# A nanobody against UPF0145 protein Desti_0959

The nanobody covers a surface of UPF0145 protein Desti_0959 made up of a helix bearing charged and hydrophobic side chains, the N-terminal strand beside it, and neighbouring loops. All structures and binding outcomes here come from computation, and none has been measured.

Target sequence: MFITTQDNFADHEIVQTLGIVKGNTVRARHIGKDIMAGLRNIVGGEIVEYTKMLAEAREQSLDRMIAEARKLGADGIVAMRMVTSTAGQTAAEILAYGTAVKLRKK

Starting nanobody: QGQLVESGGGLVQPGGSLRLSCADAGSDFSNYAMAWYRQAPGKERELVARISNDGTIYYADFVKGRFTISRDNAKSTLYLQMNSLKPEDTAMYYCARREYRGDLIAEYWGQGTRVTVSA

Predicted complex (target, then binder):
């Protein structure tokens, strides 16, 4: 599976558009618990546990988007984007989305 | 195109252990995120564990300390030590590599190795 933020691939031609695919991750935060974790793991102003949590959330959002693309029989995903949002007071969402396509080598 | 070859699957009794291996010949192994996934018959493929290129490790909640992911960069090999196996761990286990190449993400999968946990 090939994924790009561009509208196309340099070495492949899009021969079919299969549809929009998306994957998201939502992580709930508890302010008291998050503060305690952050205090134990602050390194140079960074809250290390949040950095690791958000990094894995991005990977799982990709996993879920790719799984939708596989169900459609896609060879790749173009125009891929990632966005973040706040869900309620204490949750963060990471969304990956793009257009699933069939490819042919140029 | 890299090749990923899983091995170490088999039949084991509940409470038993297996060590899965994934050989990644001819690649720059240390620069990739590597993961184990599993798929039981009729179910969606699910993440078991990931080791990122910076060495950060993630385990799915169902692992609960029973499995350990590791990598040996000198041998270009990914491992999954599976202890305290349960019947619900019965699945095809896949090794995967995620490569980041500028504006491209390339994902490669092995053919899988079967794990069966039954009395």

Residues are numbered sequentially along each chain, without an antibody numbering scheme. The binder's framework and CDR2 loop face the target helix, while its CDR3 loop reaches both helix and strand. Each step makes one or more swaps in the baseline, the best design so far, and is compared with it.

## The helix around target E56 and E59

What does Y58T do, given that binder Y58 in CDR2 rests against target E56 and Q60 and hydrogen-bonds to Q60?

Predicted affinity is lower, so tyrosine stays. Threonine still touches E56 but loses Q60, probably because it is too short to span both.

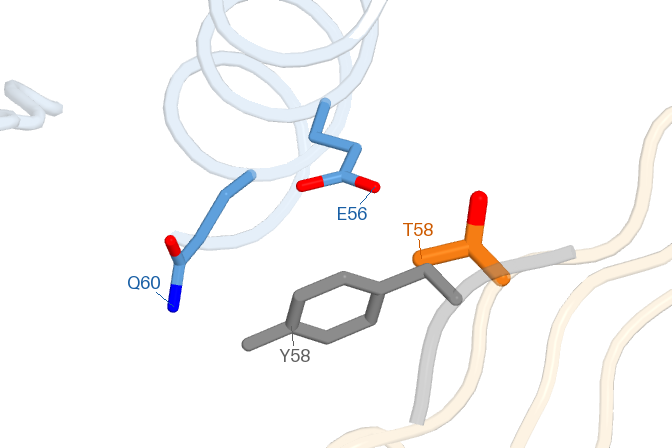
Y58T beside target E56 and Q60, with the old side chain in gray, the new one in orange and target residues in blue. Throughout, dashed lines are the polar contacts of just the one model drawn; a bond that most other predictions lack is treated as absent in the text.

Binder R50, also in CDR2, forms salt bridges with target E56 and D63 and lies against E59. What follows from R50E?

Predicted binding is far weaker, and the swap is dropped. The variant has no reliably modelled position on the target. A negative side chain among these acidic residues would plausibly turn attraction into repulsion.

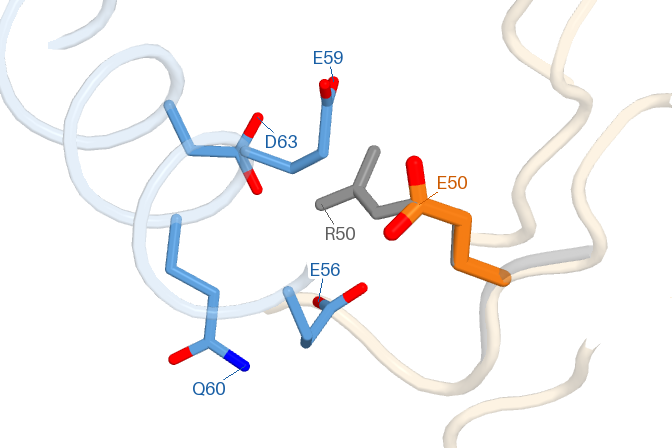
R50E laid onto the baseline's pose, with target E56, E59, Q60 and D63.

In CDR3, binder Y100 hydrogen-bonds to target E59. How does Y100D fare?

The variant is predicted to bind more weakly and is set aside. Aspartate makes no lasting contact, likely being too short and of the same charge as E59. Elsewhere, binder E107 gains a salt bridge to target R70, while packing contacts with target K52, Q6 and L62 are lost.

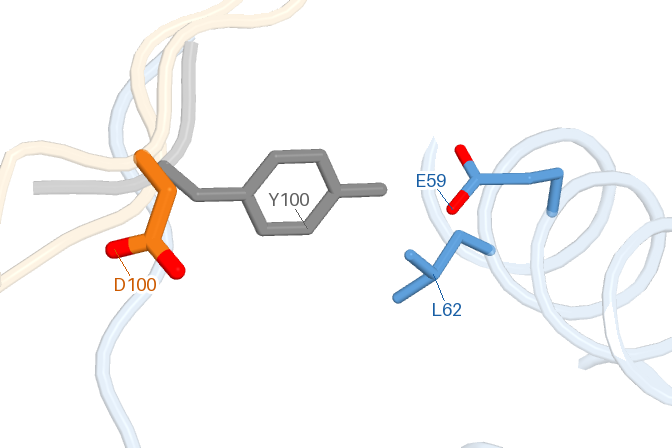
Y100D with target E59 and L62.

## The strand and the helix beside it

Binder E107 makes a backbone-to-backbone hydrogen bond with target M1, and its negative charge sits near target D63. What happens with E107D?

Predicted affinity is higher, and D107 enters the baseline. It keeps the M1 bond, touches target I66 and no longer sits close to D63. The shorter side chain probably eases repulsion, enough to offset some lost CDR3 packing against target F2, Q6 and L62.

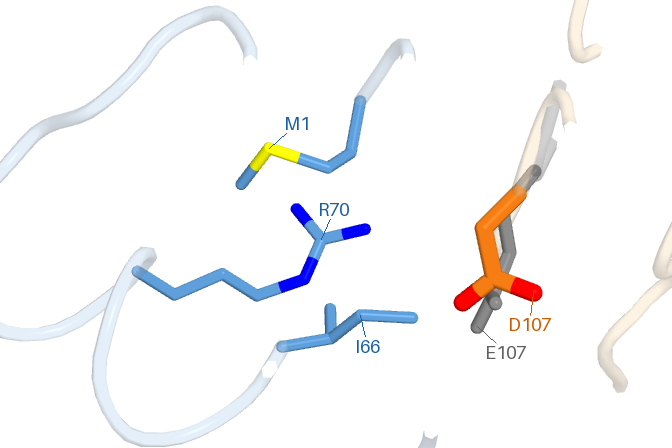
E107D with target M1, I66 and R70.

Binder R50 bridges to target E56 and D63 and presses against E56 and E59. What is the effect of R50K?

Predicted binding is much weaker, so arginine remains. Lysine retains only the D63 salt bridge. Binder L47 also loses target Q60, and binder R98 loses its contacts with target L62 and the E59 backbone. Positive charge alone appears insufficient: arginine's broad guanidinium group can engage separate carboxylates more readily than lysine's compact amine.

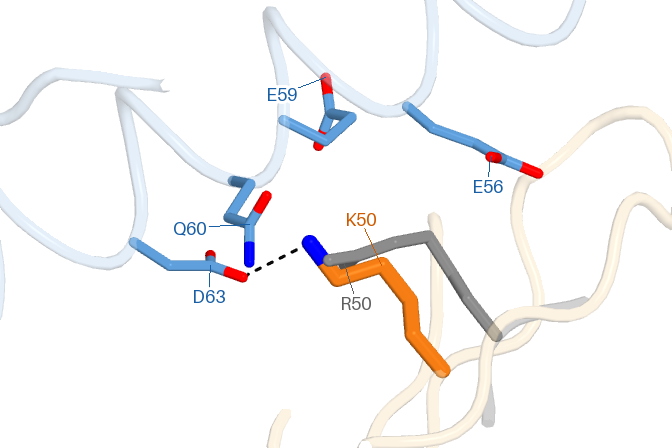
R50K with target E56, E59, Q60 and D63.

Binder L104 in CDR3 leans on target F9, in the loop after the strand. How does L104R compare?

This design is predicted to bind more tightly and becomes the baseline. Arginine lies against target F2 and F9 and forms a salt bridge with D11, while binder I105 regains target L62. A long side chain with a charged tip seems well suited to an aromatic patch edged by an acid.

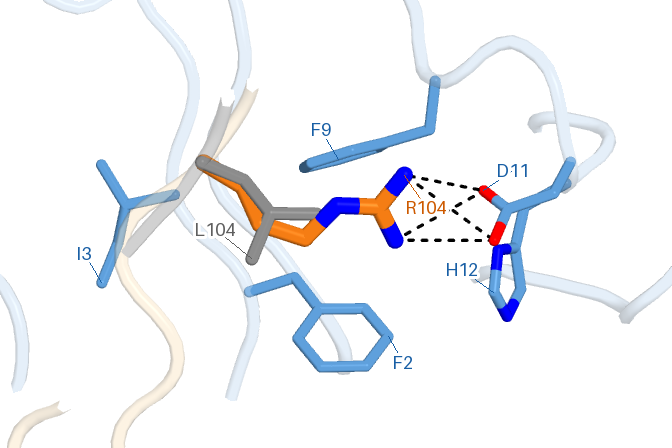
L104R with target F2, I3, F9, D11 and H12.

What comes of A106S, where the binder's alanine sits against target F2?

Predicted affinity is about the same, and the baseline keeps alanine. Serine touches F2 as well, and its hydroxyl apparently adds nothing useful.

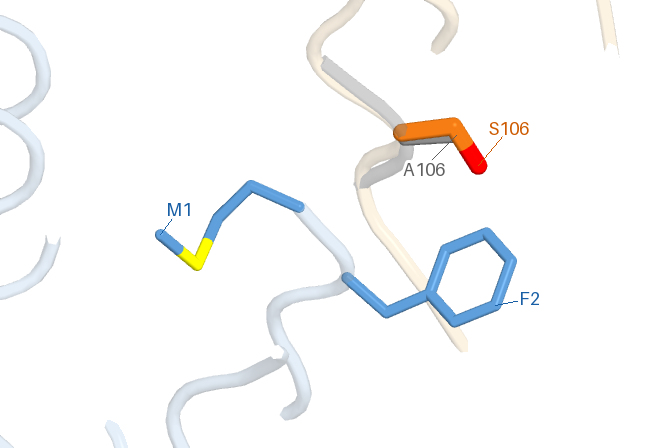
A106S with target M1 and F2.

Binder D107 bonds to the backbone of target M1 and touches I66. What does D107F bring?

Predicted binding is weaker, so aspartate stays. Phenylalanine keeps both contacts, which leaves no clear local explanation. Farther away, binder L47 and T56 lose target Q60 and K52, and binder R98 loses its bond to the target E59 backbone, suggesting that the bulky ring shifts the fit.

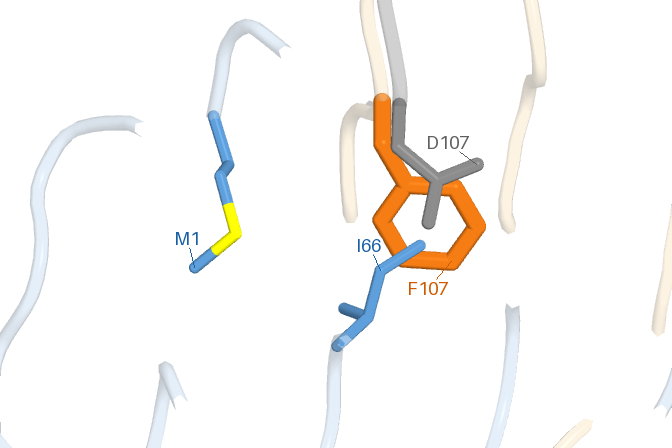
D107F with target M1 and I66.

## The CDR loops facing helix and strand

Binder D54 in CDR2 has no consistent contact with the target. How does the design respond to D54T?

Predicted binding is essentially unchanged, and the baseline stands. Threonine finds no steady partner either, which probably explains why removing the charge matters so little.

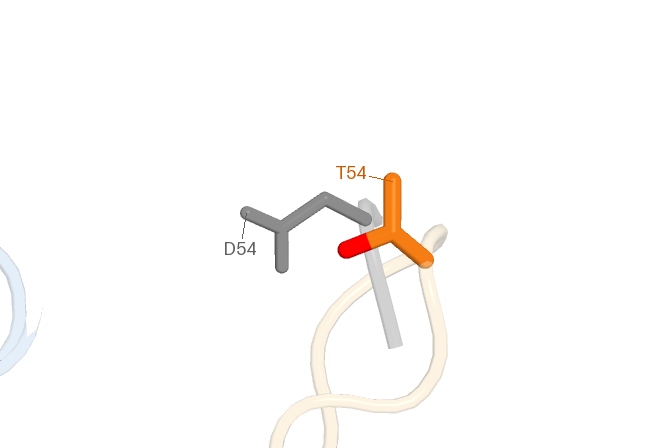
D54T, with no target residue near enough to be drawn.

Binder R50 engages target E56, E59 and D63, while binder D107 meets target M1 and I66. What do R50I and D107F do together?

Predicted affinity is far lower, and neither swap is kept. Isoleucine touches E59 but cannot form salt bridges. Phenylalanine keeps the M1 bond and contacts target I3, L62 and I66, while the same distant contacts disappear as with D107F alone. That single swap costs less, so losing the arginine likely deepens the drop.

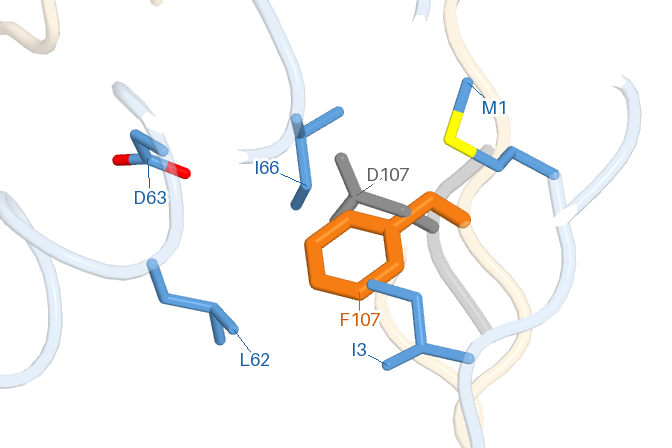
D107F with target M1, I3, L62, D63 and I66.

Neither binder A33 in CDR1 nor binder D54 holds a steady target contact. What results from A33L with D54T?

Predicted binding is stronger, and both swaps join the baseline. Leucine reaches target E59, while T54 remains without a partner. Binder E44 loses its salt bridge to target K71, and binder Y58 its packing against target Q60. Since D54T alone changes little, the added reach of leucine is the likely source of the gain.

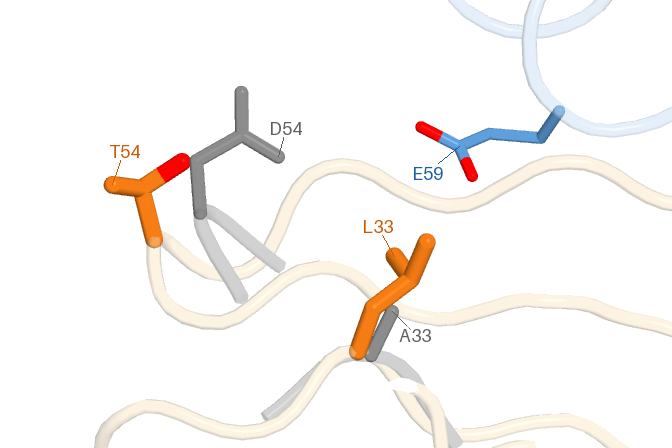
A33L and D54T with target E59.

Binder R104 lies against target F2 and F9 and pairs with D11. What does R104L do in this baseline?

The variant is predicted to bind more weakly, so R104 is retained. Leucine only grazes target F2 and I3 and has no charge to offer D11, which suggests that hydrophobicity alone serves this site less well.

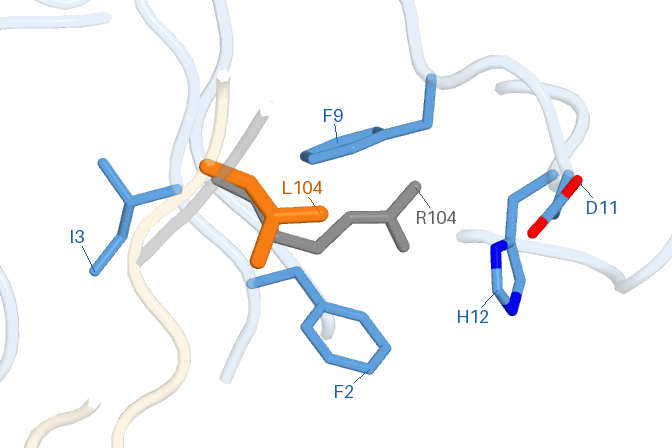
R104L with target F2, I3, F9, D11 and H12.

Binder R98 forms salt bridges with target E59 and D63, hydrogen-bonds to the E59 backbone and rests on L62; binder R101 just brushes target F2. How do R98Y and R101W fare together?

Predicted affinity is much lower, and both are discarded. No dependable binding arrangement emerges, so new contacts cannot be read. Losing the R98 network is a plausible cause, but this step cannot separate the swaps.

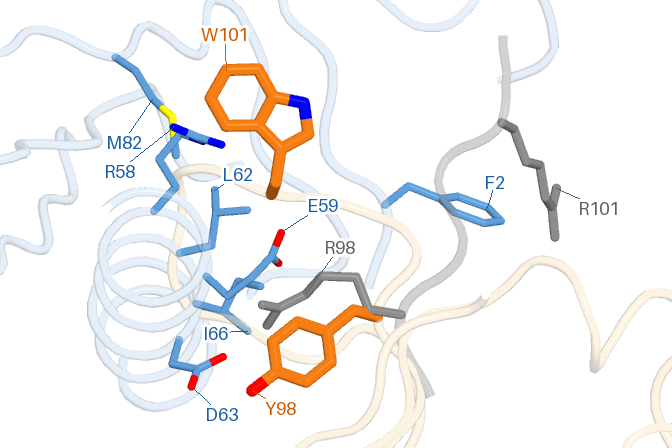
R98Y and R101W laid onto the baseline's pose, with target residues including F2, E59, L62 and D63.

## The aromatic patch at target F2 and F9

Binder Y108 in CDR3 makes only glancing contact with target M1 and F2. What follows from Y108F?

Predicted affinity stays roughly level, and tyrosine is kept. Phenylalanine settles against F2, and binder E44 regains its salt bridge to target K71, but these contacts appear to bring little net benefit.

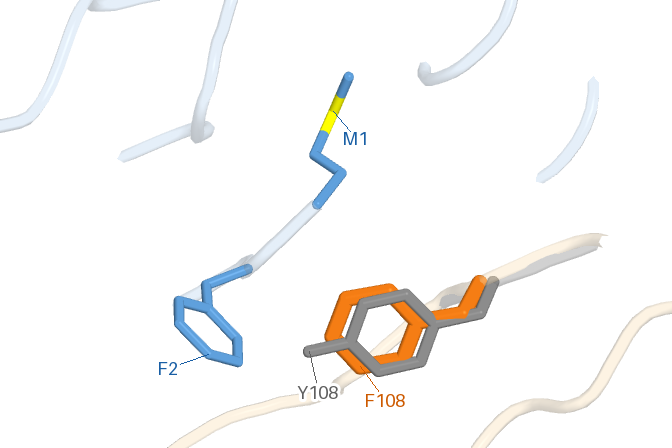
Y108F with target M1 and F2.

What happens when R104H replaces the binder arginine that contacts target F2, F9 and D11?

Predicted binding is weaker, leaving the baseline as it is. Histidine keeps both aromatic contacts but loses the D11 salt bridge, although binder E44 again pairs with target K71. Histidine is shorter and mostly neutral, so this result, like that of leucine, points to the charge pair with D11 as arginine's advantage.

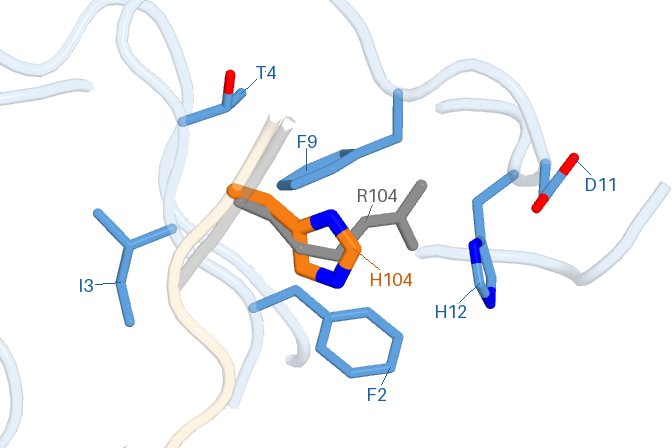
R104H with target residues including F2, F9 and D11.

## Across the helix and strand

Binder Y58 now rests on target E56, and binder Y100 both touches and hydrogen-bonds to target E59. What is the result of Y58G with Y100D?

The design is predicted to bind more weakly, and both tyrosines stay. Neither replacement holds a stable contact. Binder L47 loses target Q60, while binder E44 regains target K71. Both swaps plausibly contribute by uncovering the helix, though their shares are unknown.

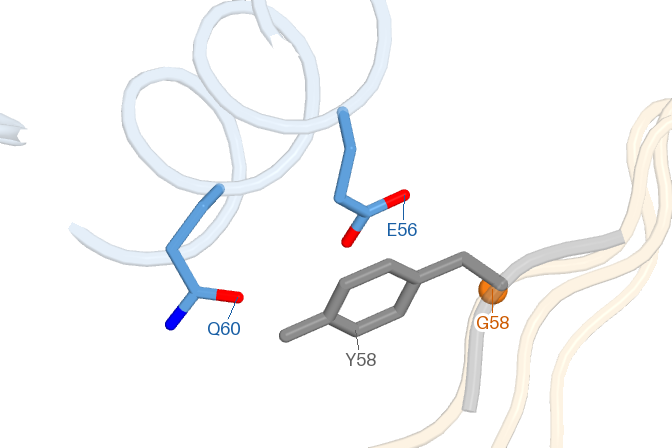
Y58G with target E56 and Q60.

Binder R101 skims target F2, and binder Y108 skims target M1 and F2. How does R101K with Y108W compare?

There is little change in predicted binding, and neither swap is adopted. Lysine has no regular contact, while tryptophan lies against F2. Both positions seem tolerant, although opposing effects could be cancelling.

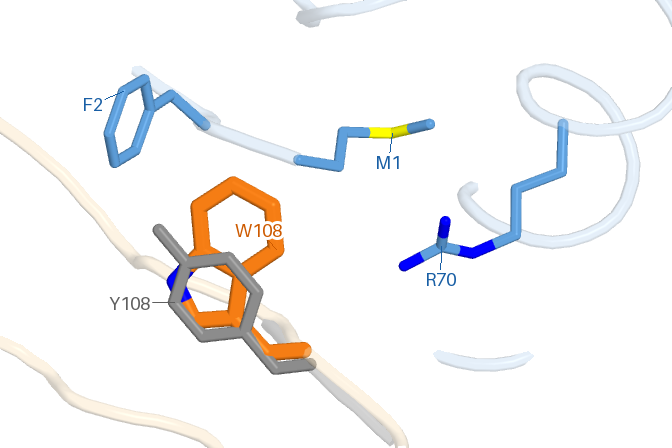
Y108W with target M1, F2 and R70.

What does R98Y do alone, replacing the binder arginine that engages target E59, L62 and D63?

Predicted binding is far weaker, and R98 stays. Again the variant cannot be placed reliably on the target, so R98Y is enough for a large loss without R101W. Neutral, bulky tyrosine presumably cannot stand in for arginine among these acids.

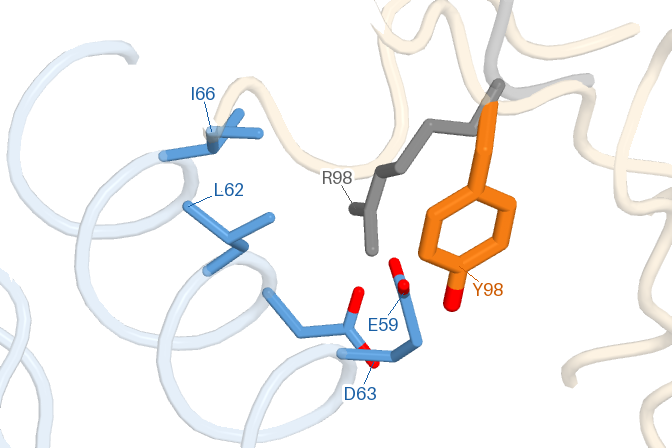
R98Y laid onto the baseline's pose, with target E59, L62, D63 and I66.

Binder L33 touches target E59, and binder R104 contacts target F2, F9 and D11. What comes of L33S with R104L?

Predicted affinity is far lower, and the baseline is retained. Serine hydrogen-bonds to E59, and L104 keeps only F9. Binder R50 loses target E56, binder L47 loses target Q60, and binder R45 comes near the like charge of target R70. R104L alone costs less, suggesting that serine's hydrogen bond does not make up for leucine's bulk at position 33.

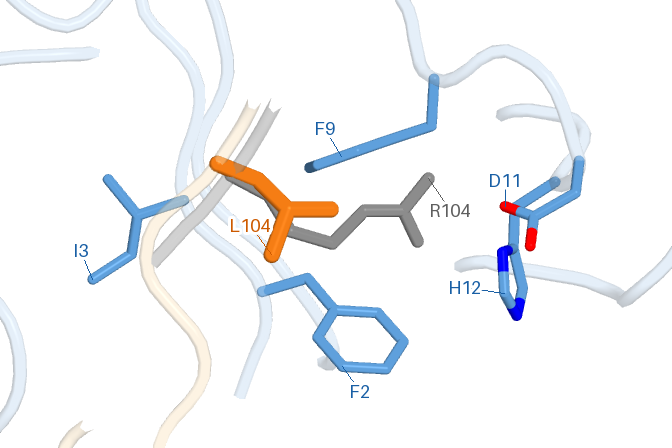
R104L with target F2, I3, F9, D11 and H12.

## The whole interface

The best design carries A33L, D54T, L104R and E107D. Its predicted affinity is far higher than that of the starting nanobody, and its interface is modelled with confidence.

Final nanobody: QGQLVESGGGLVQPGGSLRLSCADAGSDFSNYLMAWYRQAPGKERELVARISNTGTIYYADFVKGRFTISRDNAKSTLYLQMNSLKPEDTAMYYCARREYRGDRIADYWGQGTRVTVSA

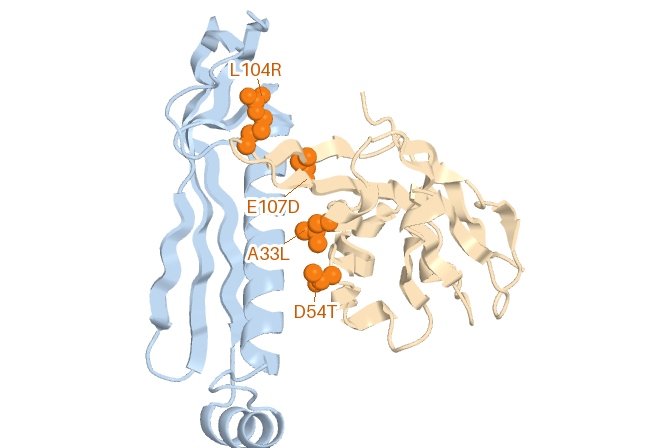
The final complex, with the target in pale blue, the binder in pale orange and side chains that differ from the start as orange spheres.

Above all, the predictions favor arginine at binder positions 50 and 98, facing the acidic patch of target E56, E59 and D63. Around these, they favor side chains large enough to reach the helix: leucine at binder position 33 and tyrosine at 58 and 100. Binder framework residues Y37 and L47 add contacts with target D63 and Q60, though neither is varied here.

Along the strand, the backbones of binder D103, I105 and D107 hydrogen-bond to target T4, I3 and M1. Arginine is favored at binder position 104, where it spans target F2, F9 and D11. A short acid is favored at binder position 107, where aspartate avoids target D63 and, in the final complex, forms a salt bridge with target R70.

Binder positions 54, 101, 106 and 108 tolerate the swaps tried. The predictions argue against replacing either helix-facing arginine (even with lysine at 50), shrinking the side chains that cover the helix, removing the charge at 104, or placing glutamate or a bulky ring at 107.